# A nanobody against a cupin domain: reading the interface change by change

The surface covered by this nanobody is a mixture of strands, loops and a helical segment. It offers nonpolar patches, an arginine side chain and stretches of backbone available for hydrogen bonding. It belongs to an (S)-ureidoglycine aminohydrolase cupin domain-containing protein from Archangiaceae.

Target sequence: MTSSNAVRARRMNVCSPGTSQDLSQLVSLGRPENLGGKTLGGRPEIFTRVDFRAGPMTAGLFVATQGRVEVTFPFTEHATILEGEVTLTDETGQTHTYRPGDSYFIQQGQVVIWEVHGERVIKSFFNIAEGFTG

Starting nanobody (VHH, 121 residues): EVQLVESGGGTVQPGGSLRLSCEVSGTIFNILFMGWDRQAPGKQRELVATIYANGNTQYADSVKGRFAISRDKDKNTVYLEMNNLKPEDTAVYYCDVFVKTWSKPPSLYSWGQGTQVTVSS

Numbering runs sequentially along each chain and follows no antibody scheme. At the start, the binder's CDR1 touches target L35 and R53, while CDR2 lies along the target strand from V27 to L29 and reaches N34, V50 and R53. CDR3 covers the regions around target P56, P74, Q108 and F132.

The structures and effects described here are predicted by modelling, and none has been checked by experiment. Each round alters the current lead, the best design so far, and is judged against it.

## 1. F98Y and P106T

The CDR3 changes F98Y and P106T are together predicted to weaken binding greatly. In the lead, binder F98 sits against target P74, F75 and A129, and binder P106 rests on target T72, Q108 and G109. The variant cannot be placed reliably on the target. A hydroxyl may be unwelcome in the nonpolar patch, or the loop may need proline's stiffness, but the pair does not separate these explanations. The starting design remains the lead.

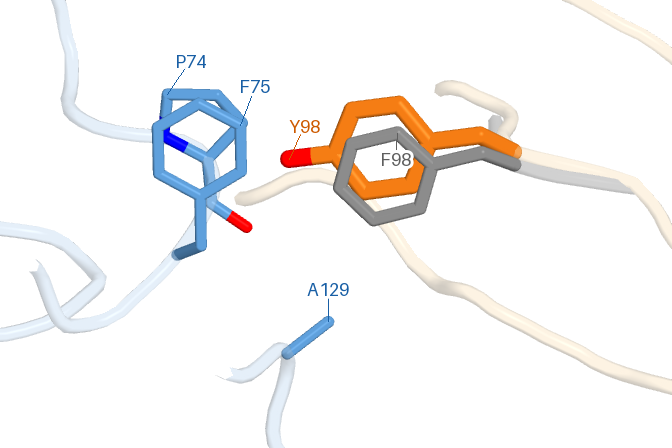
F98Y, laid onto the earlier pose near target P74, F75 and A129, with the old side chain in gray, the new one in orange and target residues in blue. In every panel, a dashed line is a polar contact in that particular model; the text follows the consensus of the predictions, so the two can differ.

## 2. F29S and L108I

Combining F29S in CDR1 with L108I in CDR3 is expected to enhance affinity. Binder position 29 makes no persistent target contact before or after, and isoleucine at 108 gives up leucine's contact with target F132. Elsewhere, binder F33 and F98 gain packing against target L35, and framework R45 reaches target A54. Other contacts lapse, including a hydrogen bond from binder K100 to the backbone of target G36. This exchange does not clearly explain the gain. Both changes are carried forward.

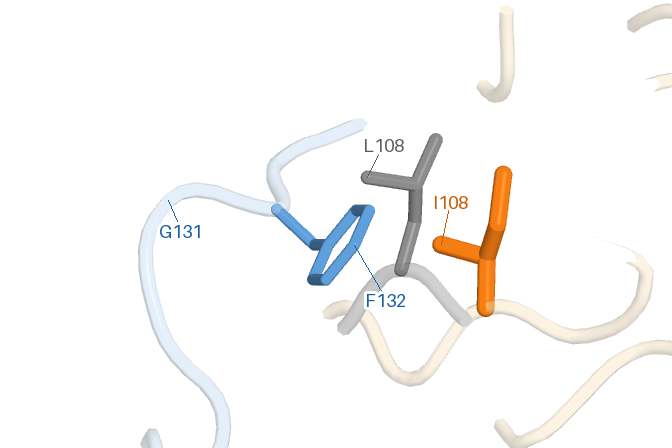
L108I beside target G131 and F132.

## 3. A53G

A53G in CDR2 is predicted to destabilize the complex severely. The binder's alanine lies against target N34, and with glycine no dependable binding arrangement emerges. Glycine removes the methyl group and loosens the backbone, so the cost may reflect lost packing, a less ordered loop or both. Alanine stays.

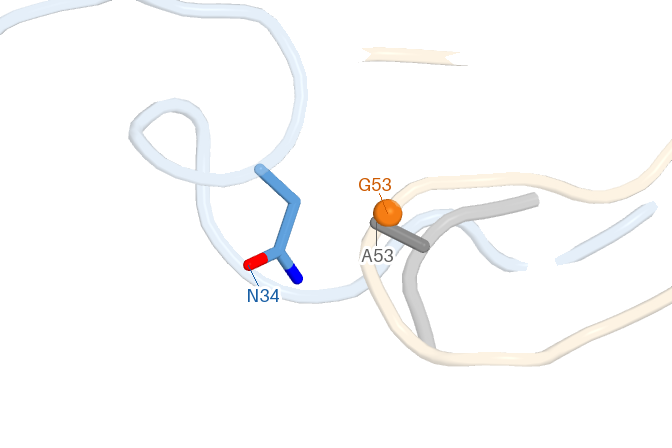
A53G next to target N34.

## 4. L32A, G35N and T50R

This round joins L32A and G35N in CDR1 with T50R in CDR2, and a large reduction in affinity is expected. In the lead, binder L32 covers target L35 and G36, binder T50 hydrogen-bonds to target R53, and binder G35 has no lasting contact. The variant's position on the target is uncertain. Alanine offers less nonpolar surface, asparagine needs more room, and arginine could repel target R53; any of these may contribute. None is kept.

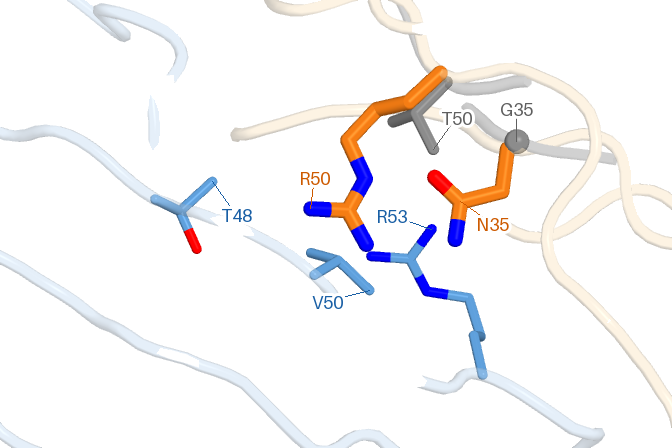
T50R and G35N, laid onto the earlier pose, with target T48, V50 and R53.

## 5. F33Y

F33Y in CDR1 is predicted to strengthen binding. Phenylalanine touches target L35 and R53, whereas tyrosine keeps only the R53 contact, and the binder shifts. Binder F98 leaves target L35 and returns to A129, binder P106 trades target T72 for Q108, and binder P105 meets target G131. Binder R45 leaves target A54.

An aromatic ring with a polar edge may suit the neighbouring arginine better, although the benefit could also come from the altered seating. The variant becomes the current lead.

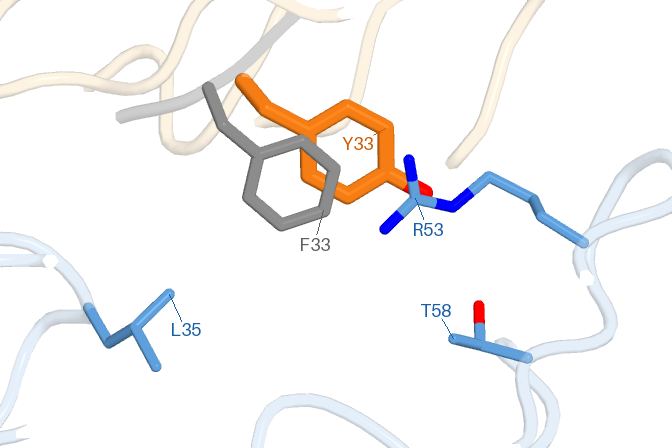
F33Y among target L35, R53 and T58.

## 6. Y52A, P106G and Y109R

With Y52A in CDR2 and P106G and Y109R in CDR3, the complex is predicted to be strongly destabilized. Binder Y52 ordinarily covers target V27 and L29, and binder P106 meets target Q108 and G109. Binder Y109 lies against target G55, P56 and F132, with its backbone bonded to that of target T133. The modelling finds no trustworthy fit for the variant. Removing two aromatic rings while loosening CDR3 plausibly costs much of the shape complementarity. The lead is unchanged.

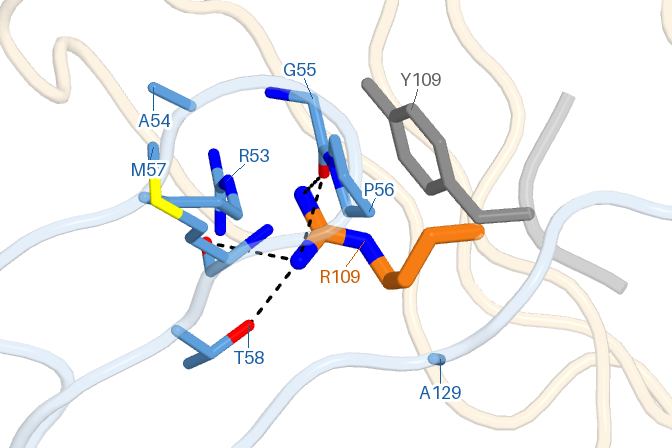
Y109R with the target segment from R53 to T58 and target A129.

## 7. N56F

N56F in CDR2 is expected to leave affinity about the same. Asparagine's hydrogen bond to the backbone of target S28 gives way to ring packing against target V27, and the binder moves. Binder N54 loses its bonds to the target strand, binder L32 replaces A53 against target N34, and framework D37 and R45 reach target A54. New packing appears to offset the lost polar contacts. The lead keeps asparagine.

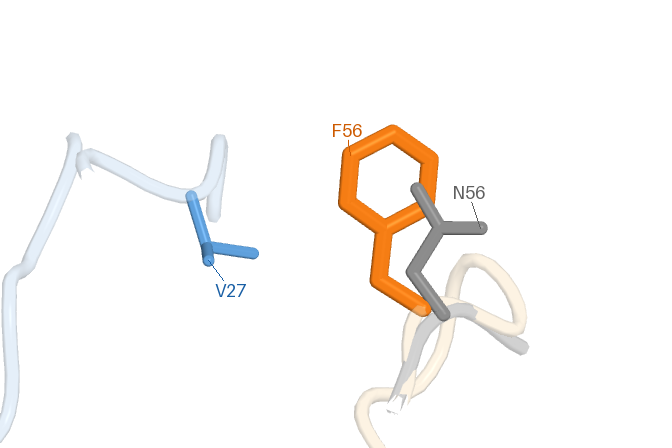
N56F near target V27, with the old binder laid onto the new pose.

## 8. N54R

N54R, also in CDR2, is predicted to weaken binding sharply. Binder N54 hydrogen-bonds to the backbone of target S28 and L29 and nestles against L29. With arginine there is no reliable model of the complex. Round 7 suggests that these hydrogen bonds can be traded away, so the difficulty may also lie in fitting a long, charged side chain so close to the strand. The change is dropped.

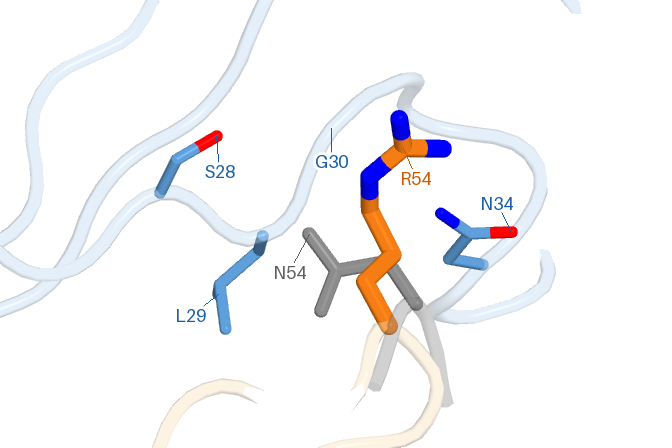
N54R alongside target S28, L29, G30 and N34.

## 9. T57K

For T57K in CDR2, predicted binding is essentially unchanged. Threonine and lysine alike only graze target V27, which suggests that this peripheral position has room for extra length and charge but gains nothing from them. The lead retains threonine.

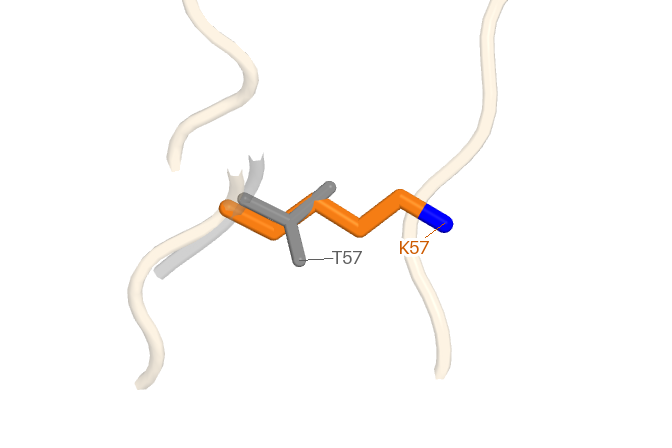
T57K, with no target residue close enough to be drawn.

## 10. T50H, T57S and I108L

T50H and T57S in CDR2, together with the reversion I108L in CDR3, are expected to enhance affinity greatly. Binder H50 packs against target R53 where threonine had hydrogen-bonded to it. Binder L108 touches target F132 as well as the G131 that isoleucine now reaches, while binder S57 remains marginal.

Around them, binder Y52 gains a hydrogen bond to target R53, framework L47 pairs backbone to backbone with that arginine, and framework D37 bonds to the backbone of target G55. Binder Q58 loses its bond to the backbone of target V50. Fuller enclosure of R53 is a plausible source of the gain, but no single change can be credited. All three enter the current lead.

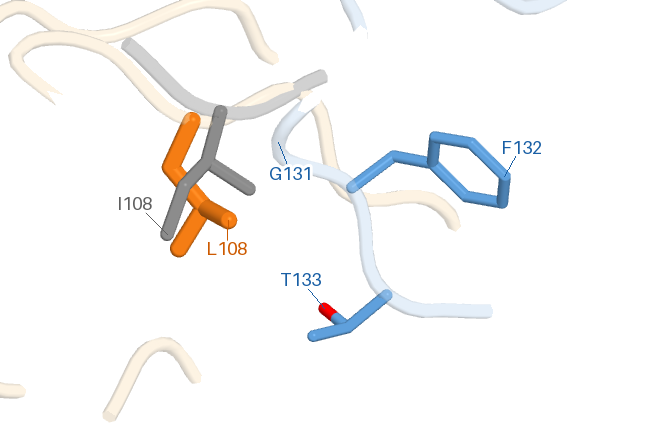
I108L beside target G131, F132 and T133.

## 11. Y33M, F98L and L108I

Introducing Y33M in CDR1 with F98L and L108I in CDR3 is predicted to destabilize the complex severely. In the lead, binder Y33 flanks target R53, binder F98 covers target P74, F75 and A129, and binder L108 meets target G131 and F132. The new contacts cannot be read, because the variant has no convincing placement. The replacements are all hydrophobic, so shape and ring surface probably matter beyond hydrophobicity alone. The lead stands.

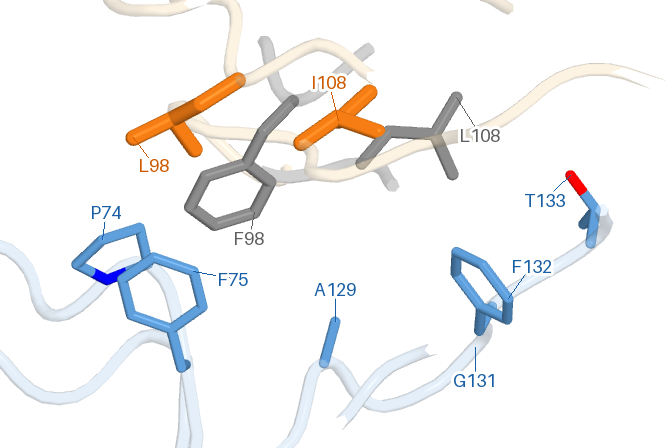
F98L and L108I with target P74, F75, A129 and G131 to T133.

## 12. Y109L

Y109L in CDR3 is expected to reduce affinity by a wide margin. Tyrosine spans target G55, P56 and F132, and its backbone pairs with target G131 and T133. Leucine keeps P56 but otherwise touches target R53 and A129, without that pairing. The hydrogen bonds gained by binder D37, L47 and Y52 in round 10 also vanish, and new contacts, including a bond from binder Y33 to target R53, do not compensate. The ring seems to hold the binder in register with separate target segments. Tyrosine is retained.

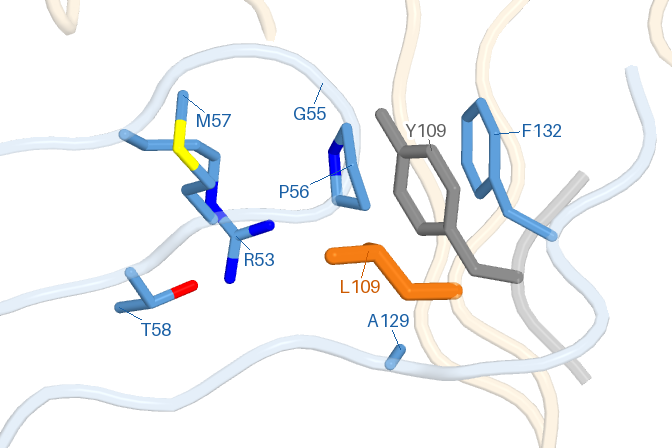
Y109L amid target R53, G55, P56, A129 and F132.

## 13. F98L and S107A

Paired in CDR3, F98L and S107A are predicted to weaken binding. Binder L98 only brushes target F75 and A129 and no longer reaches P74. Binder A107 still rests on target P74 and bonds to target Q108 through its backbone, but serine's bond to the P74 backbone is gone. Looser packing and the missing hydroxyl are both likely costs. Neither change is adopted.

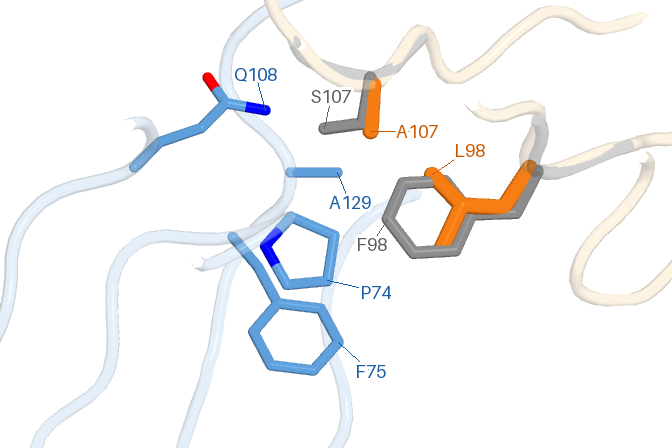
S107A and F98L near target P74, F75, Q108 and A129.

## 14. F98V, S107M and L108Q

CDR3 next receives F98V, S107M and L108Q, with a steep expected reduction in affinity. Binder V98 reaches only target F75. Binder M107 touches target P74 without bonding to its backbone, and binder Q108 keeps target F132 but loses G131. Binder P105 and P106 lose packing too, suggesting that this whole stretch of loop sits less snugly. The variant is set aside.

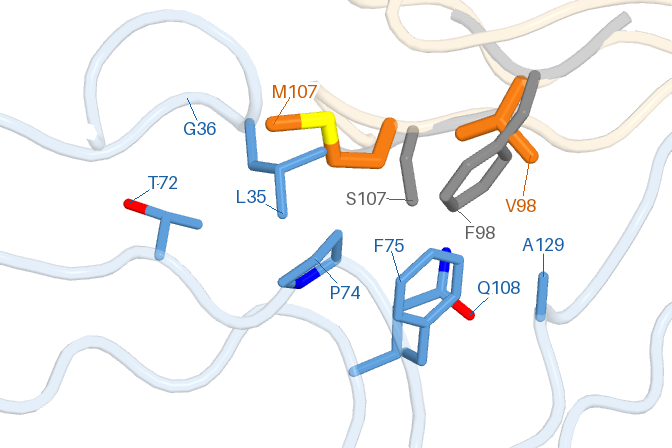
S107M and F98V with target L35, T72, P74, F75, Q108 and A129.

## 15. S107T

S107T in CDR3 is predicted to leave the stability of the complex much as it is. Threonine preserves the hydroxyl, along with hydrogen bonding to the backbone of target P74 and to target Q108. Its own backbone also bonds to that glutamine, but binder P105 and P106 lose some packing. These effects appear to cancel, and serine stays.

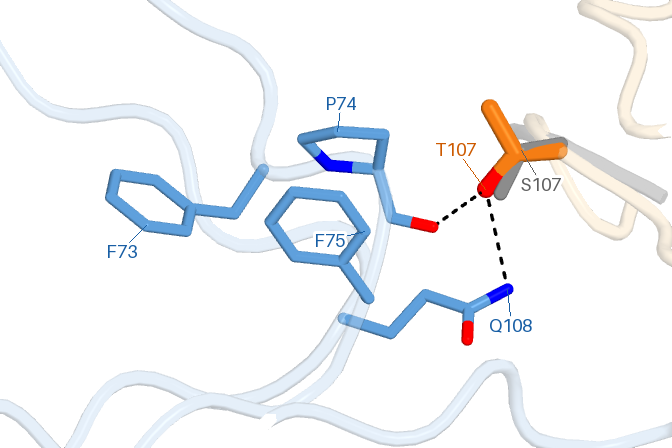
S107T beside target F73, P74, F75 and Q108.

## 16. N56F and Y109L

N56F in CDR2 combined with Y109L in CDR3 is predicted to weaken binding greatly. In the lead, binder N56 bonds to the backbone of target S28, and binder Y109 bridges the regions around target P56 and F132. No well-defined complex is obtained for the variant. Y109L is the likelier cause, since it is very costly alone in this lead, whereas N56F is neutral in an earlier one. Both are discarded.

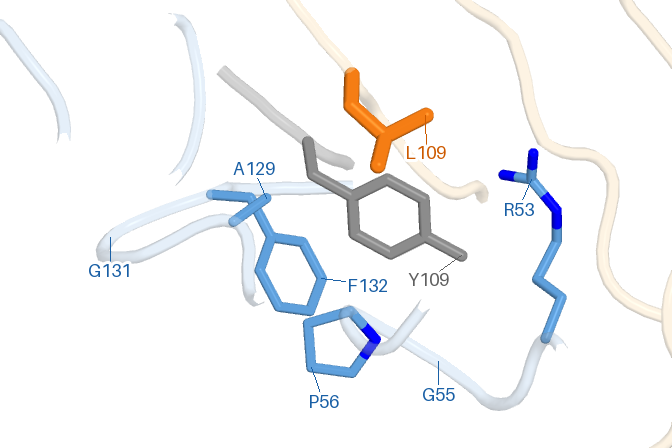
Y109L with target R53, G55, P56, A129, G131 and F132.

## The resulting design

The best design is the lead from round 10. It differs from the start by F29S, F33Y, T50H and T57S, with leucine restored at position 108, and is predicted to bind far more strongly.

Final sequence: EVQLVESGGGTVQPGGSLRLSCEVSGTISNILYMGWDRQAPGKQRELVAHIYANGNSQYADSVKGRFAISRDKDKNTVYLEMNNLKPEDTAVYYCDVFVKTWSKPPSLYSWGQGTQVTVSS

Its interface is modelled with confidence and extends into the framework, where binder D37, R45 and L47 meet target R53 or G55, and binder W111 lies along target F132 to G134.

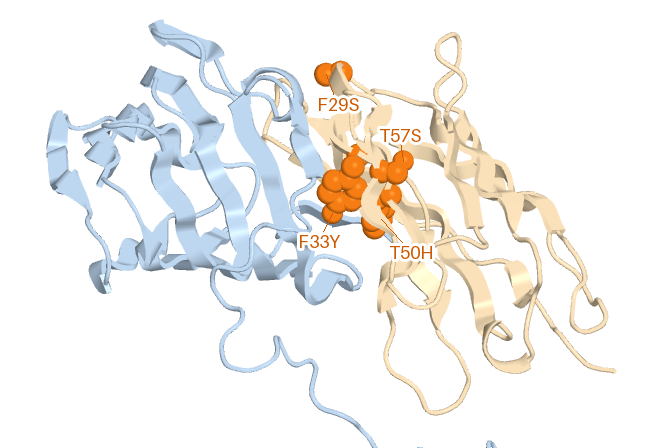
The whole final complex, with the target in pale blue, the binder in pale orange and side chains that differ from the start as orange spheres.

## What this target wants from a binder

The predictions favor surrounding target R53 with rings that carry polar groups: binder Y33, H50 and Y52. Of these, only the benefit of Y33 is isolated by a single change. In CDR3 they favor tyrosine at 109 to bridge target P56 and F132. Combined changes also point, less directly, to phenylalanine at 98 for the nonpolar patch, proline at 106 and a small hydroxyl-bearing residue at 107, where serine and threonine perform alike. Leucine at 108 fits the final interface, although isoleucine also appears in an improved design.

In CDR2, the predictions favor alanine at binder position 53, against target N34, and a compact hydrogen-bonding asparagine at 54, against the target strand. Binder positions 56 and 57 appear more tolerant.

The clearest changes to avoid are A53G, N54R and Y109L, each predicted to weaken binding greatly on its own. Shrinking binder F98, replacing binder P106 and placing an arginine opposite target R53 also look unfavorable, though each is seen only alongside other changes.